Side-chain changes in a nanobody against a SigE family sigma factor

The target is a SigE family RNA polymerase sigma factor: MPVPRRTDRGGTGPGGTEPGALGRDGAGDGFEDFARASQRRLYRTAYLLCGDPESARDLTQTTLAKVFQHWRRVSAADRPEAYARTVLTRTYLAERRRRLRDLLAHTPIDVPRAAVGPELTVTLLAALARLPPRARAMVVLRYWEDLSVESVAGLLGCSESTVKSQCSRSLARLREQLGPAHVYTTQS

The starting binder is a nanobody, numbered sequentially along its chain: EVQLVESGGGLVQPGGSLRLSCAASGRGFEFLVLAWYRQAPGKGRELVAGITVNGRAFYADSVKGRFTISRDNAKNTLYLQMNSLRPEDTAVYYCAAGFAFLAGDSRGNPSKYGYWGQGTLVTVSS

Here is the predicted structure of the unmutated complex.
Amino acid sequence: MPVPRRTDRGGTGPGGTEPGALGRDGAGDGFEDFARASQRRLYRTAYLLCGDPESARDLTQTTLAKVFQHWRRVSAADRPEAYARTVLTRTYLAERRRRLRDLLAHTPIDVPRAAVGPELTVTLLAALARLPPRARAMVVLRYWEDLSVESVAGLLGCSESTVKSQCSRSLARLREQLGPAHVYTTQS
Amino acid sequence: EVQLVESGGGLVQPGGSLRLSCAASGRGFEFLVLAWYRQAPGKGRELVAGITVNGRAFYADSVKGRFTISRDNAKNTLYLQMNSLRPEDTAVYYCAAGFAFLAGDSRGNPSKYGYWGQGTLVTVSS
Repeated sequence: MPVPRRTDRGGTGPGGTEPGALGRDGAGDGFEDFARASQRRLYRTAYLLCGDPESARDLTQTTLAKVFQHWRRVSAADRPEAYARTVLTRTYLAERRRRLRDLLAHTPIDVPRAAVGPELTVTLLAALARLPPRARAMVVLRYWEDLSVESVAGLLGCSESTVKSQCSRSLARLREQLGPAHVYTTQS
Repeated sequence: EVQLVESGGGLVQPGGSLRLSCAASGRGFEFLVLAWYRQAPGKGRELVAGITVNGRAFYADSVKGRFTISRDNAKNTLYLQMNSLRPEDTAVYYCAAGFAFLAGDSRGNPSKYGYWGQGTLVTVSS
């Protein structure tokens, strides 16, 4: 559903709250509509990055909380969805960077075989999980969120050349892990 | 494994309309970029329209303004509304699907789509 929707703001009913945290800063008008419209899309991106529902929910909630804290500036800008995406991605990478020191003591021993079966979601998540967090973020931003090379480079603070090369290597790895039936065909 | 089945093809007069549907089986439809291709007699397959996981549509120049692609993830269905049909639109129309990360750079390249339907014939003639 596109944002915003006018029919959900009746102001009465069981879901109504006291003037709450969302509105108490004087800039809360519009945030509830934004959050409602964006939450599912943010969650889906978080799910591809994190690989499990609970971490994805936590990342989504952290992202929305940060957007709320800055809502006056964000709503004054013309791209609140782009801001939220930037916050989501940077929050993910910051969390993974903090954990990287601990995880570097755990060399991955087993590389999952590509799942064969009806679950495209399981197969895709397994393949993405084999990418390092930064490469995974680049692929998700480029090809799931459909961002330009320039936008991804700006978001991540790296060169366009880095984005192109990392994506090229990551796509090659995903194709190998997913097999020909999932990523391409020789028919044409 | 995703299986795709097209329906809605038929005979229509020039200027008429048809709506094609493509039903997908299996889970994970929401992670797929979807497209319609067509193949006229004696020609190769060509992109007609595609739609990303975020609902952003793209069209071949020959159909822009006349055709509308849409998707319904709750029903696992892709649609093509074809208006103002012309005889040159006569073709077998194919539904195609692939993972989103393949469509970003080469959306018109059929090799980026790993799943295909069997096709539905659209004939535009008086």

All structures and outcomes described here are computed predictions, and none has been confirmed by experiment.

The first step makes two changes in the binder, N54R in CDR2 and G114Q in CDR3, and predicted binding is improved. N54 hydrogen bonds to the backbone of target W144, whereas the longer arginine lies against target E145, D146 and R41. The two acidic residues may offset its proximity to the positive R41. Q114 adds a contact with target P180, so either change could be responsible. Both are carried into the parent, the best design so far, on which each step is built and against which it is judged.

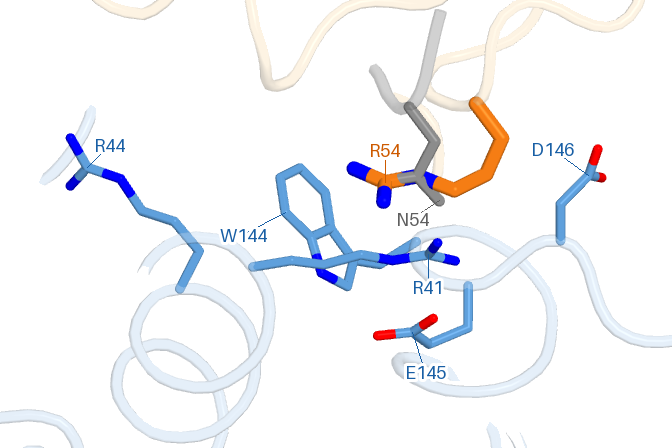
N54R, with the old side chain in gray, the new one in orange and target R41, R44, W144, E145 and D146 in blue. The close-ups each come from a single predicted structure, whose polar contacts are dashed; the text goes by what most predictions agree on, which may be fewer bonds.

Next, R54N is combined with K112A in CDR3, and predicted binding is essentially unchanged. The asparagine regains its hydrogen bond to target W144, and alanine removes a positive charge near target R175, but binder E30 loses a salt bridge to target R44. Gains and losses may cancel, or arginine may offer little over asparagine. The parent is kept.

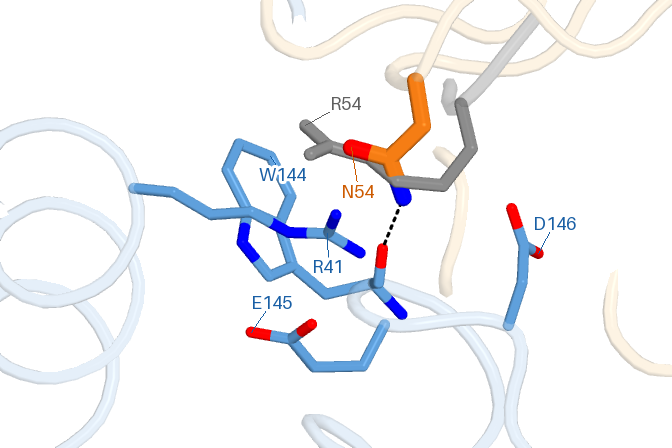
R54N beside target R41, W144, E145 and D146.

R54K together with L102M in CDR3 is predicted to be damaging. In the parent, L102 rests against L174, R175 and L178 on a target helix. Although the changes preserve charge and hydrophobicity respectively, the variant cannot be placed reliably on the target. Side-chain shape may therefore matter at one or both sites, and neither change is retained.

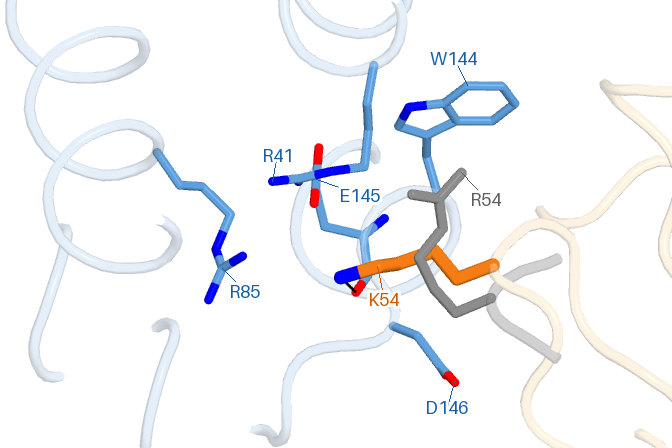
R54K with target R41, R85, W144, E145 and D146.

E30D, in CDR1, is predicted to be tolerated. Glutamate forms a salt bridge with target R44, and the shorter aspartate pairs with both R40 and R44. Either acid appears to suit this basic patch, but the added pairing brings no evident benefit, and E30 stays.

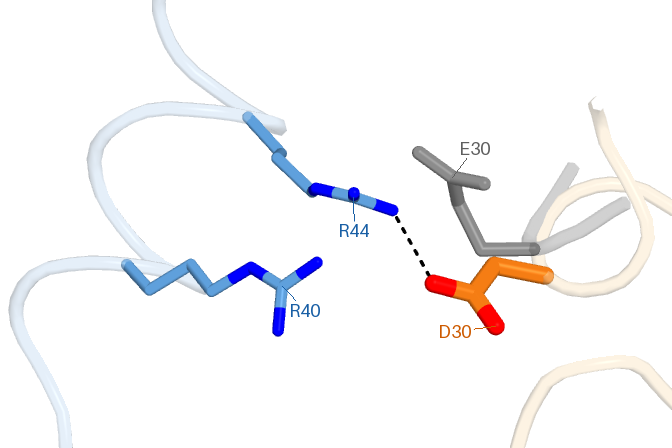
E30D near target R40 and R44.

With R56G in CDR2, predicted binding is reduced. Arginine forms a salt bridge with target D146, and the glycine variant has no well-defined binding position. This single change shows that the site matters in the model, probably through the charge pair, although glycine could also loosen the loop. R56 is retained.

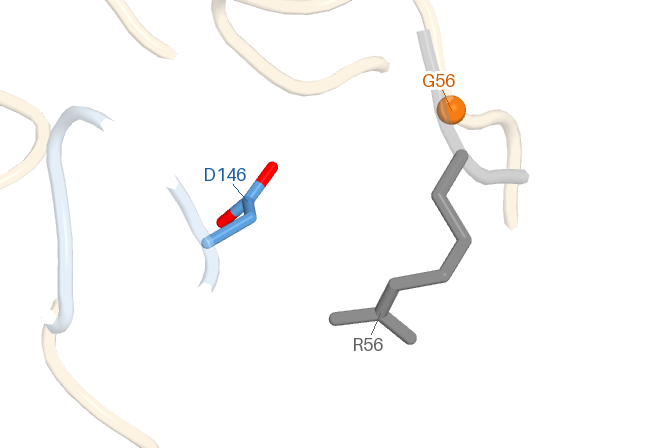
R56G and target D146.

The pairing of R54E with K112W is predicted to be severely damaging. On charge alone it might relieve repulsion from target R41 and R175, yet no dependable complex emerges. Glutamate would sit near the target's acidic E145 and D146, and tryptophan may be too bulky for binder position 112. Either could account for the loss, and both are dropped.

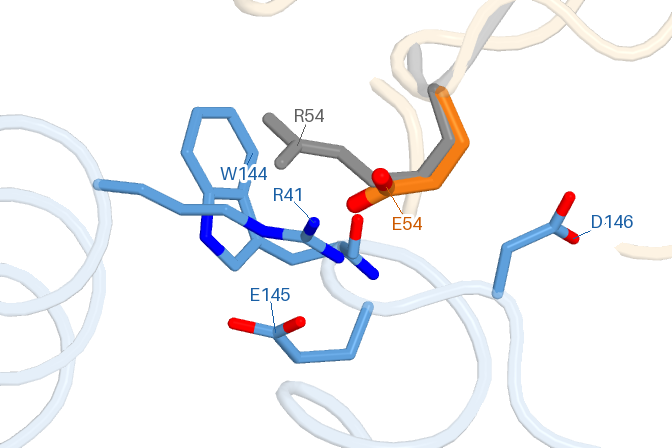
R54E, laid onto the parent's pose, with target R41, W144, E145 and D146.

F31L in CDR1 and R107T in CDR3 leave predicted binding about the same. F31 touches target L48 and W144, while leucine keeps W144 and exchanges L48 for L120, T121 and L124. Threonine gives up the salt bridge between R107 and target D146. The largely nonpolar patch seems to accept either hydrophobic residue, and the bridge is either dispensable or compensated. The parent stands.

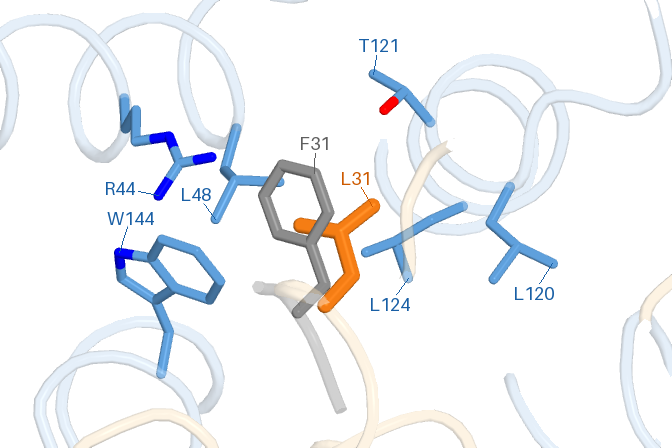
F31L among target R44, L48, L120, T121, L124 and W144.

E30P with F99M in CDR3 is predicted to be tolerated, without gain. Proline still touches target R44 but cannot form a salt bridge. Methionine keeps the phenylalanine's contact with target L120 and reaches L178 in place of L124. An acid at binder position 30 thus appears unnecessary, at least in this combination. Neither change is adopted.

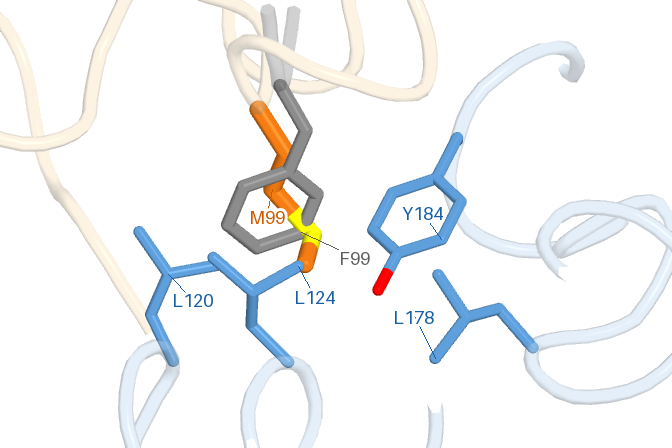
F99M with target L120, L124, L178 and Y184.

R27V in CDR1 and F101V in CDR3 together reduce predicted binding. In the parent, R27 touches target P118, while the ring of F101 sits among target L124, L128, V139, V140, W144 and L174. The variant's placement is uncertain. Valine is probably too small to fill this hydrophobic pocket, though a contribution from R27V cannot be excluded. Both changes are set aside.

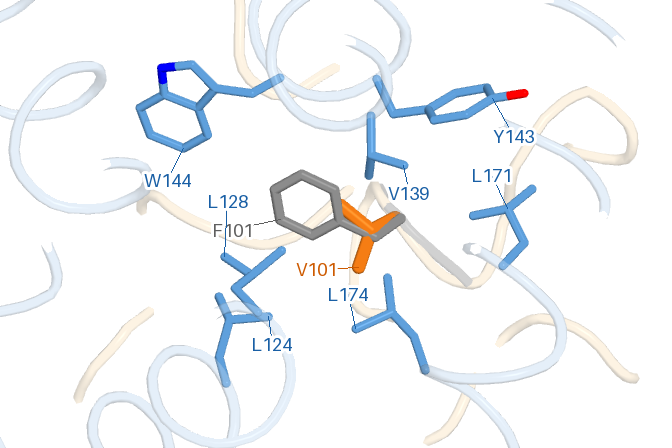
F101V among target L124, L128, V139, Y143, W144, L171 and L174.

When V53K in CDR2 accompanies G104Y in CDR3, predicted binding is greatly reduced. V53 lies against target W144, and G104 just grazes target Y143 and L171. The variant finds no convincing position, so the cause can only be inferred: lysine brings a charge to a nonpolar contact, and tyrosine adds a ring where there may be little room. The parent is kept.

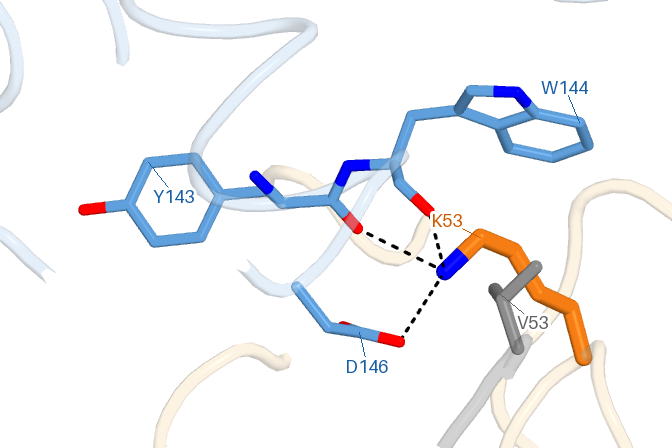
V53K beside target Y143, W144 and D146.

L32Y, in CDR1, is predicted to be advantageous. Leucine has no consistent contact with the target in the parent, and tyrosine only brushes target L120. The gain belongs to this change alone, but so light a contact does not explain it. The Y32 variant becomes the parent.

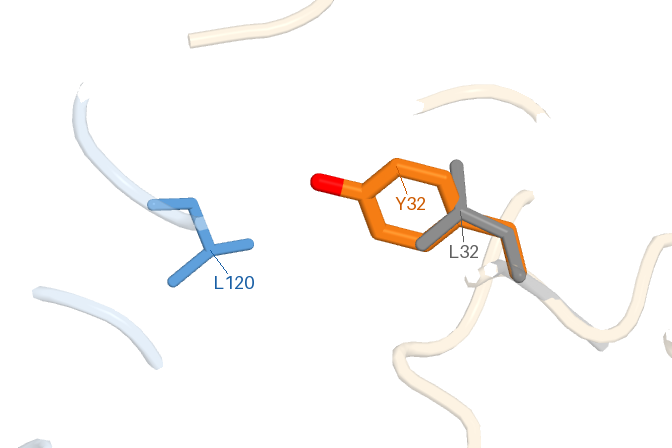
L32Y and target L120.

The following step combines Y32L with V53T and is predicted to be damaging. Leucine loses the light touch on target L120. Threonine stays against target W144 and hydrogen bonds to its backbone, while binder R54 loses its own bond to that backbone and binder A100 gains contact with target Y143. Undoing the previous step is a plausible cause of the decline, which leaves the effect of threonine unresolved. Neither change is carried forward.

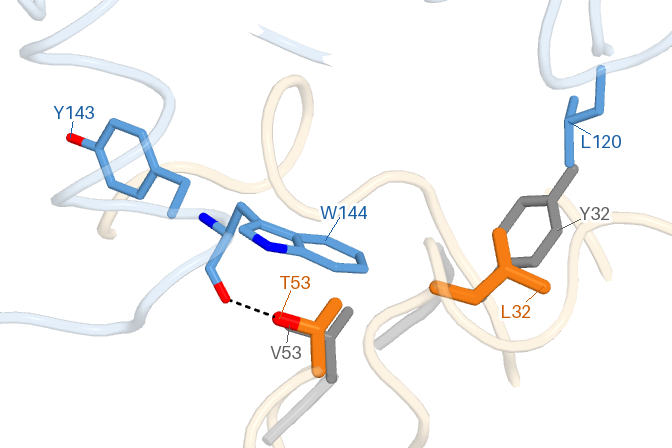
V53T and Y32L with target L120, Y143 and W144.

R56Y with P110L in CDR3 sharply reduces predicted binding. Tyrosine cannot replace the salt bridge from R56 to target D146, and the model settles on no reliable arrangement, as with R56G. P110 makes no regular contact with the target, but replacing its rigid ring could alter the loop and add to the loss. The parent is retained.

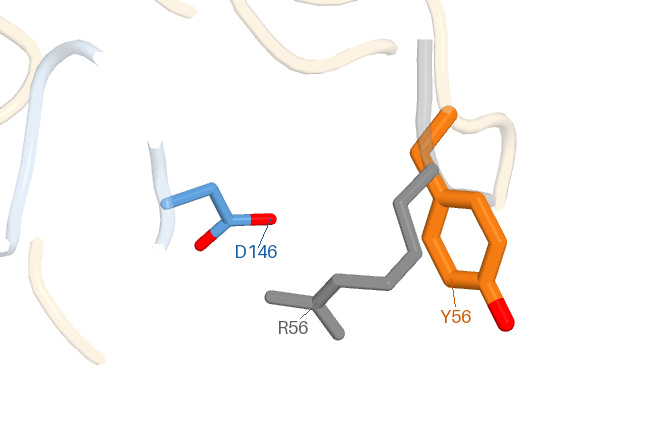
R56Y and target D146.

The adjacent CDR3 changes L102I and A103I improve predicted binding. I102 preserves the leucine's contacts with target R175 and L178, including a hydrogen bond from the binder backbone to R175. Position 103, previously without a lasting contact, now also bonds to R175 through its backbone. Because isoleucine branches at the beta carbon, it restricts backbone conformation and may hold this segment in a suitable shape. The two contributions are not separated, and both changes enter the parent.

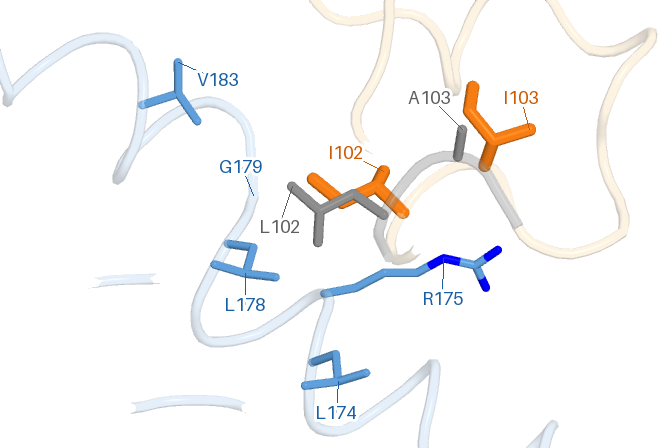
L102I and A103I with target L174, R175, L178, G179 and V183.

Combining R56Y with G104Y is predicted to be highly damaging. It removes the salt bridge from R56 to target D146 and puts a large ring where glycine skims target Y143, L171 and R175. No trustworthy complex results. Each change has already appeared in a strongly disfavored pair, but neither is tested alone, so their shares of the loss are unknown. Both are discarded.

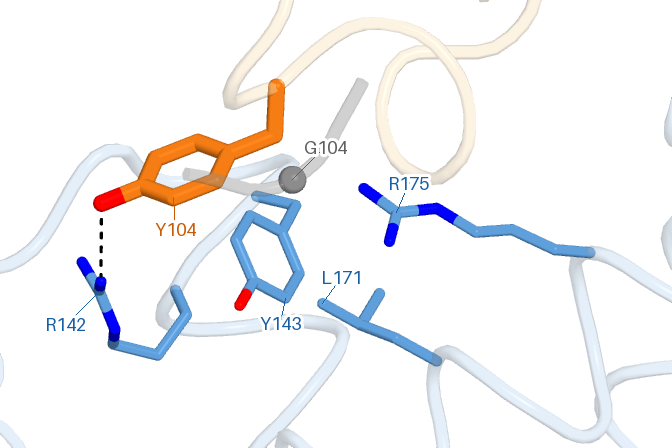
G104Y near target R142, Y143, L171 and R175.

V53T together with F99I is predicted to be advantageous. Threonine is close to valine in shape and keeps the contact with target W144, while its hydroxyl allows hydrogen bonds to the backbone of Y143 and W144. F99 has no persistent contact in this parent, whereas isoleucine meets target L120. V53T earlier accompanied a loss when paired with Y32L, so it cannot be credited alone. Both changes are kept.

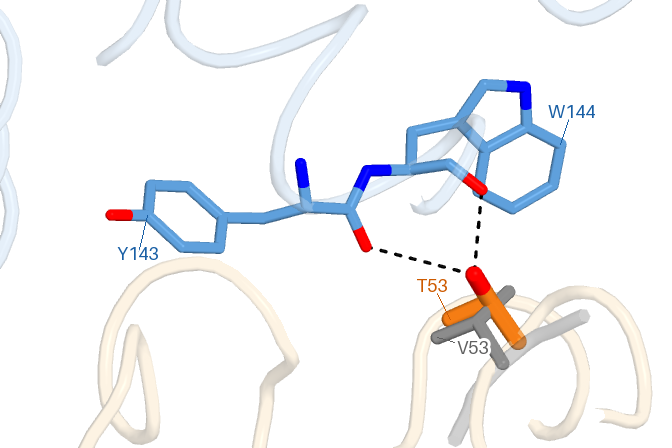
V53T beside target Y143 and W144.

This variant is the best of the series, with predicted binding greatly improved over the start and a confidently modelled interface. It carries L32Y, V53T, N54R, F99I, L102I, A103I and G114Q.

Its sequence is: EVQLVESGGGLVQPGGSLRLSCAASGRGFEFYVLAWYRQAPGKGRELVAGITTRGRAFYADSVKGRFTISRDNAKNTLYLQMNSLRPEDTAVYYCAAGIAFIIGDSRGNPSKYQYWGQGTLVTVSS

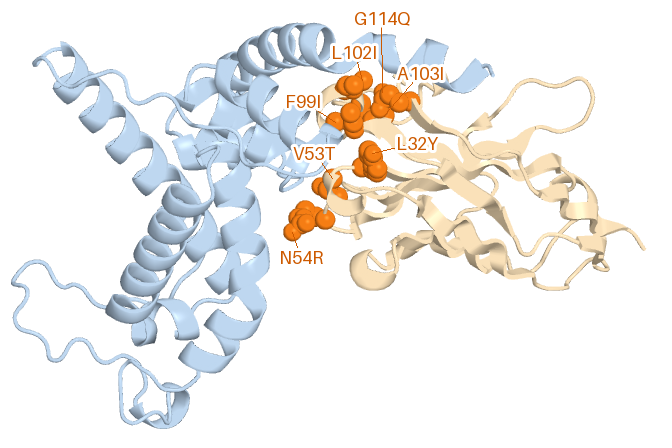
The final complex, with the target in pale blue, the binder in pale orange and the side chains that differ from the start as orange spheres.

The predictions favor a binder that covers the target's hydrophobic helical surface and forms polar contacts around it. At the center, binder F101 fills the pocket lined by target L124, L128, V139, V140, Y143 and L174, and a large nonpolar ring appears worth keeping there. Binder positions 31 and 99, facing target L48, W144 and the L120 region, accept more than one hydrophobic side chain. Tyrosine is preferred to leucine at binder position 32, for reasons the contacts leave unclear.

Around this core, target D146 is best served by arginine at binder position 56. The favored combinations also place threonine at 53, bonding to the backbone of target Y143 and W144, and isoleucines at 102 and 103, whose backbone engages target R175. Arginine at 54 and glutamine at 114 are favored as a pair, although asparagine at 54 is tolerated alongside K112A. The charges at binder positions 30, 107 and 112 seem less important, since each is lost in a tolerated variant.

The clearest thing to avoid is replacing binder R56. Paired changes also argue, less directly, against shrinking F101, adding bulk at G104, placing lysine at 53, or putting an acid at 54 beside the target's own acidic loop.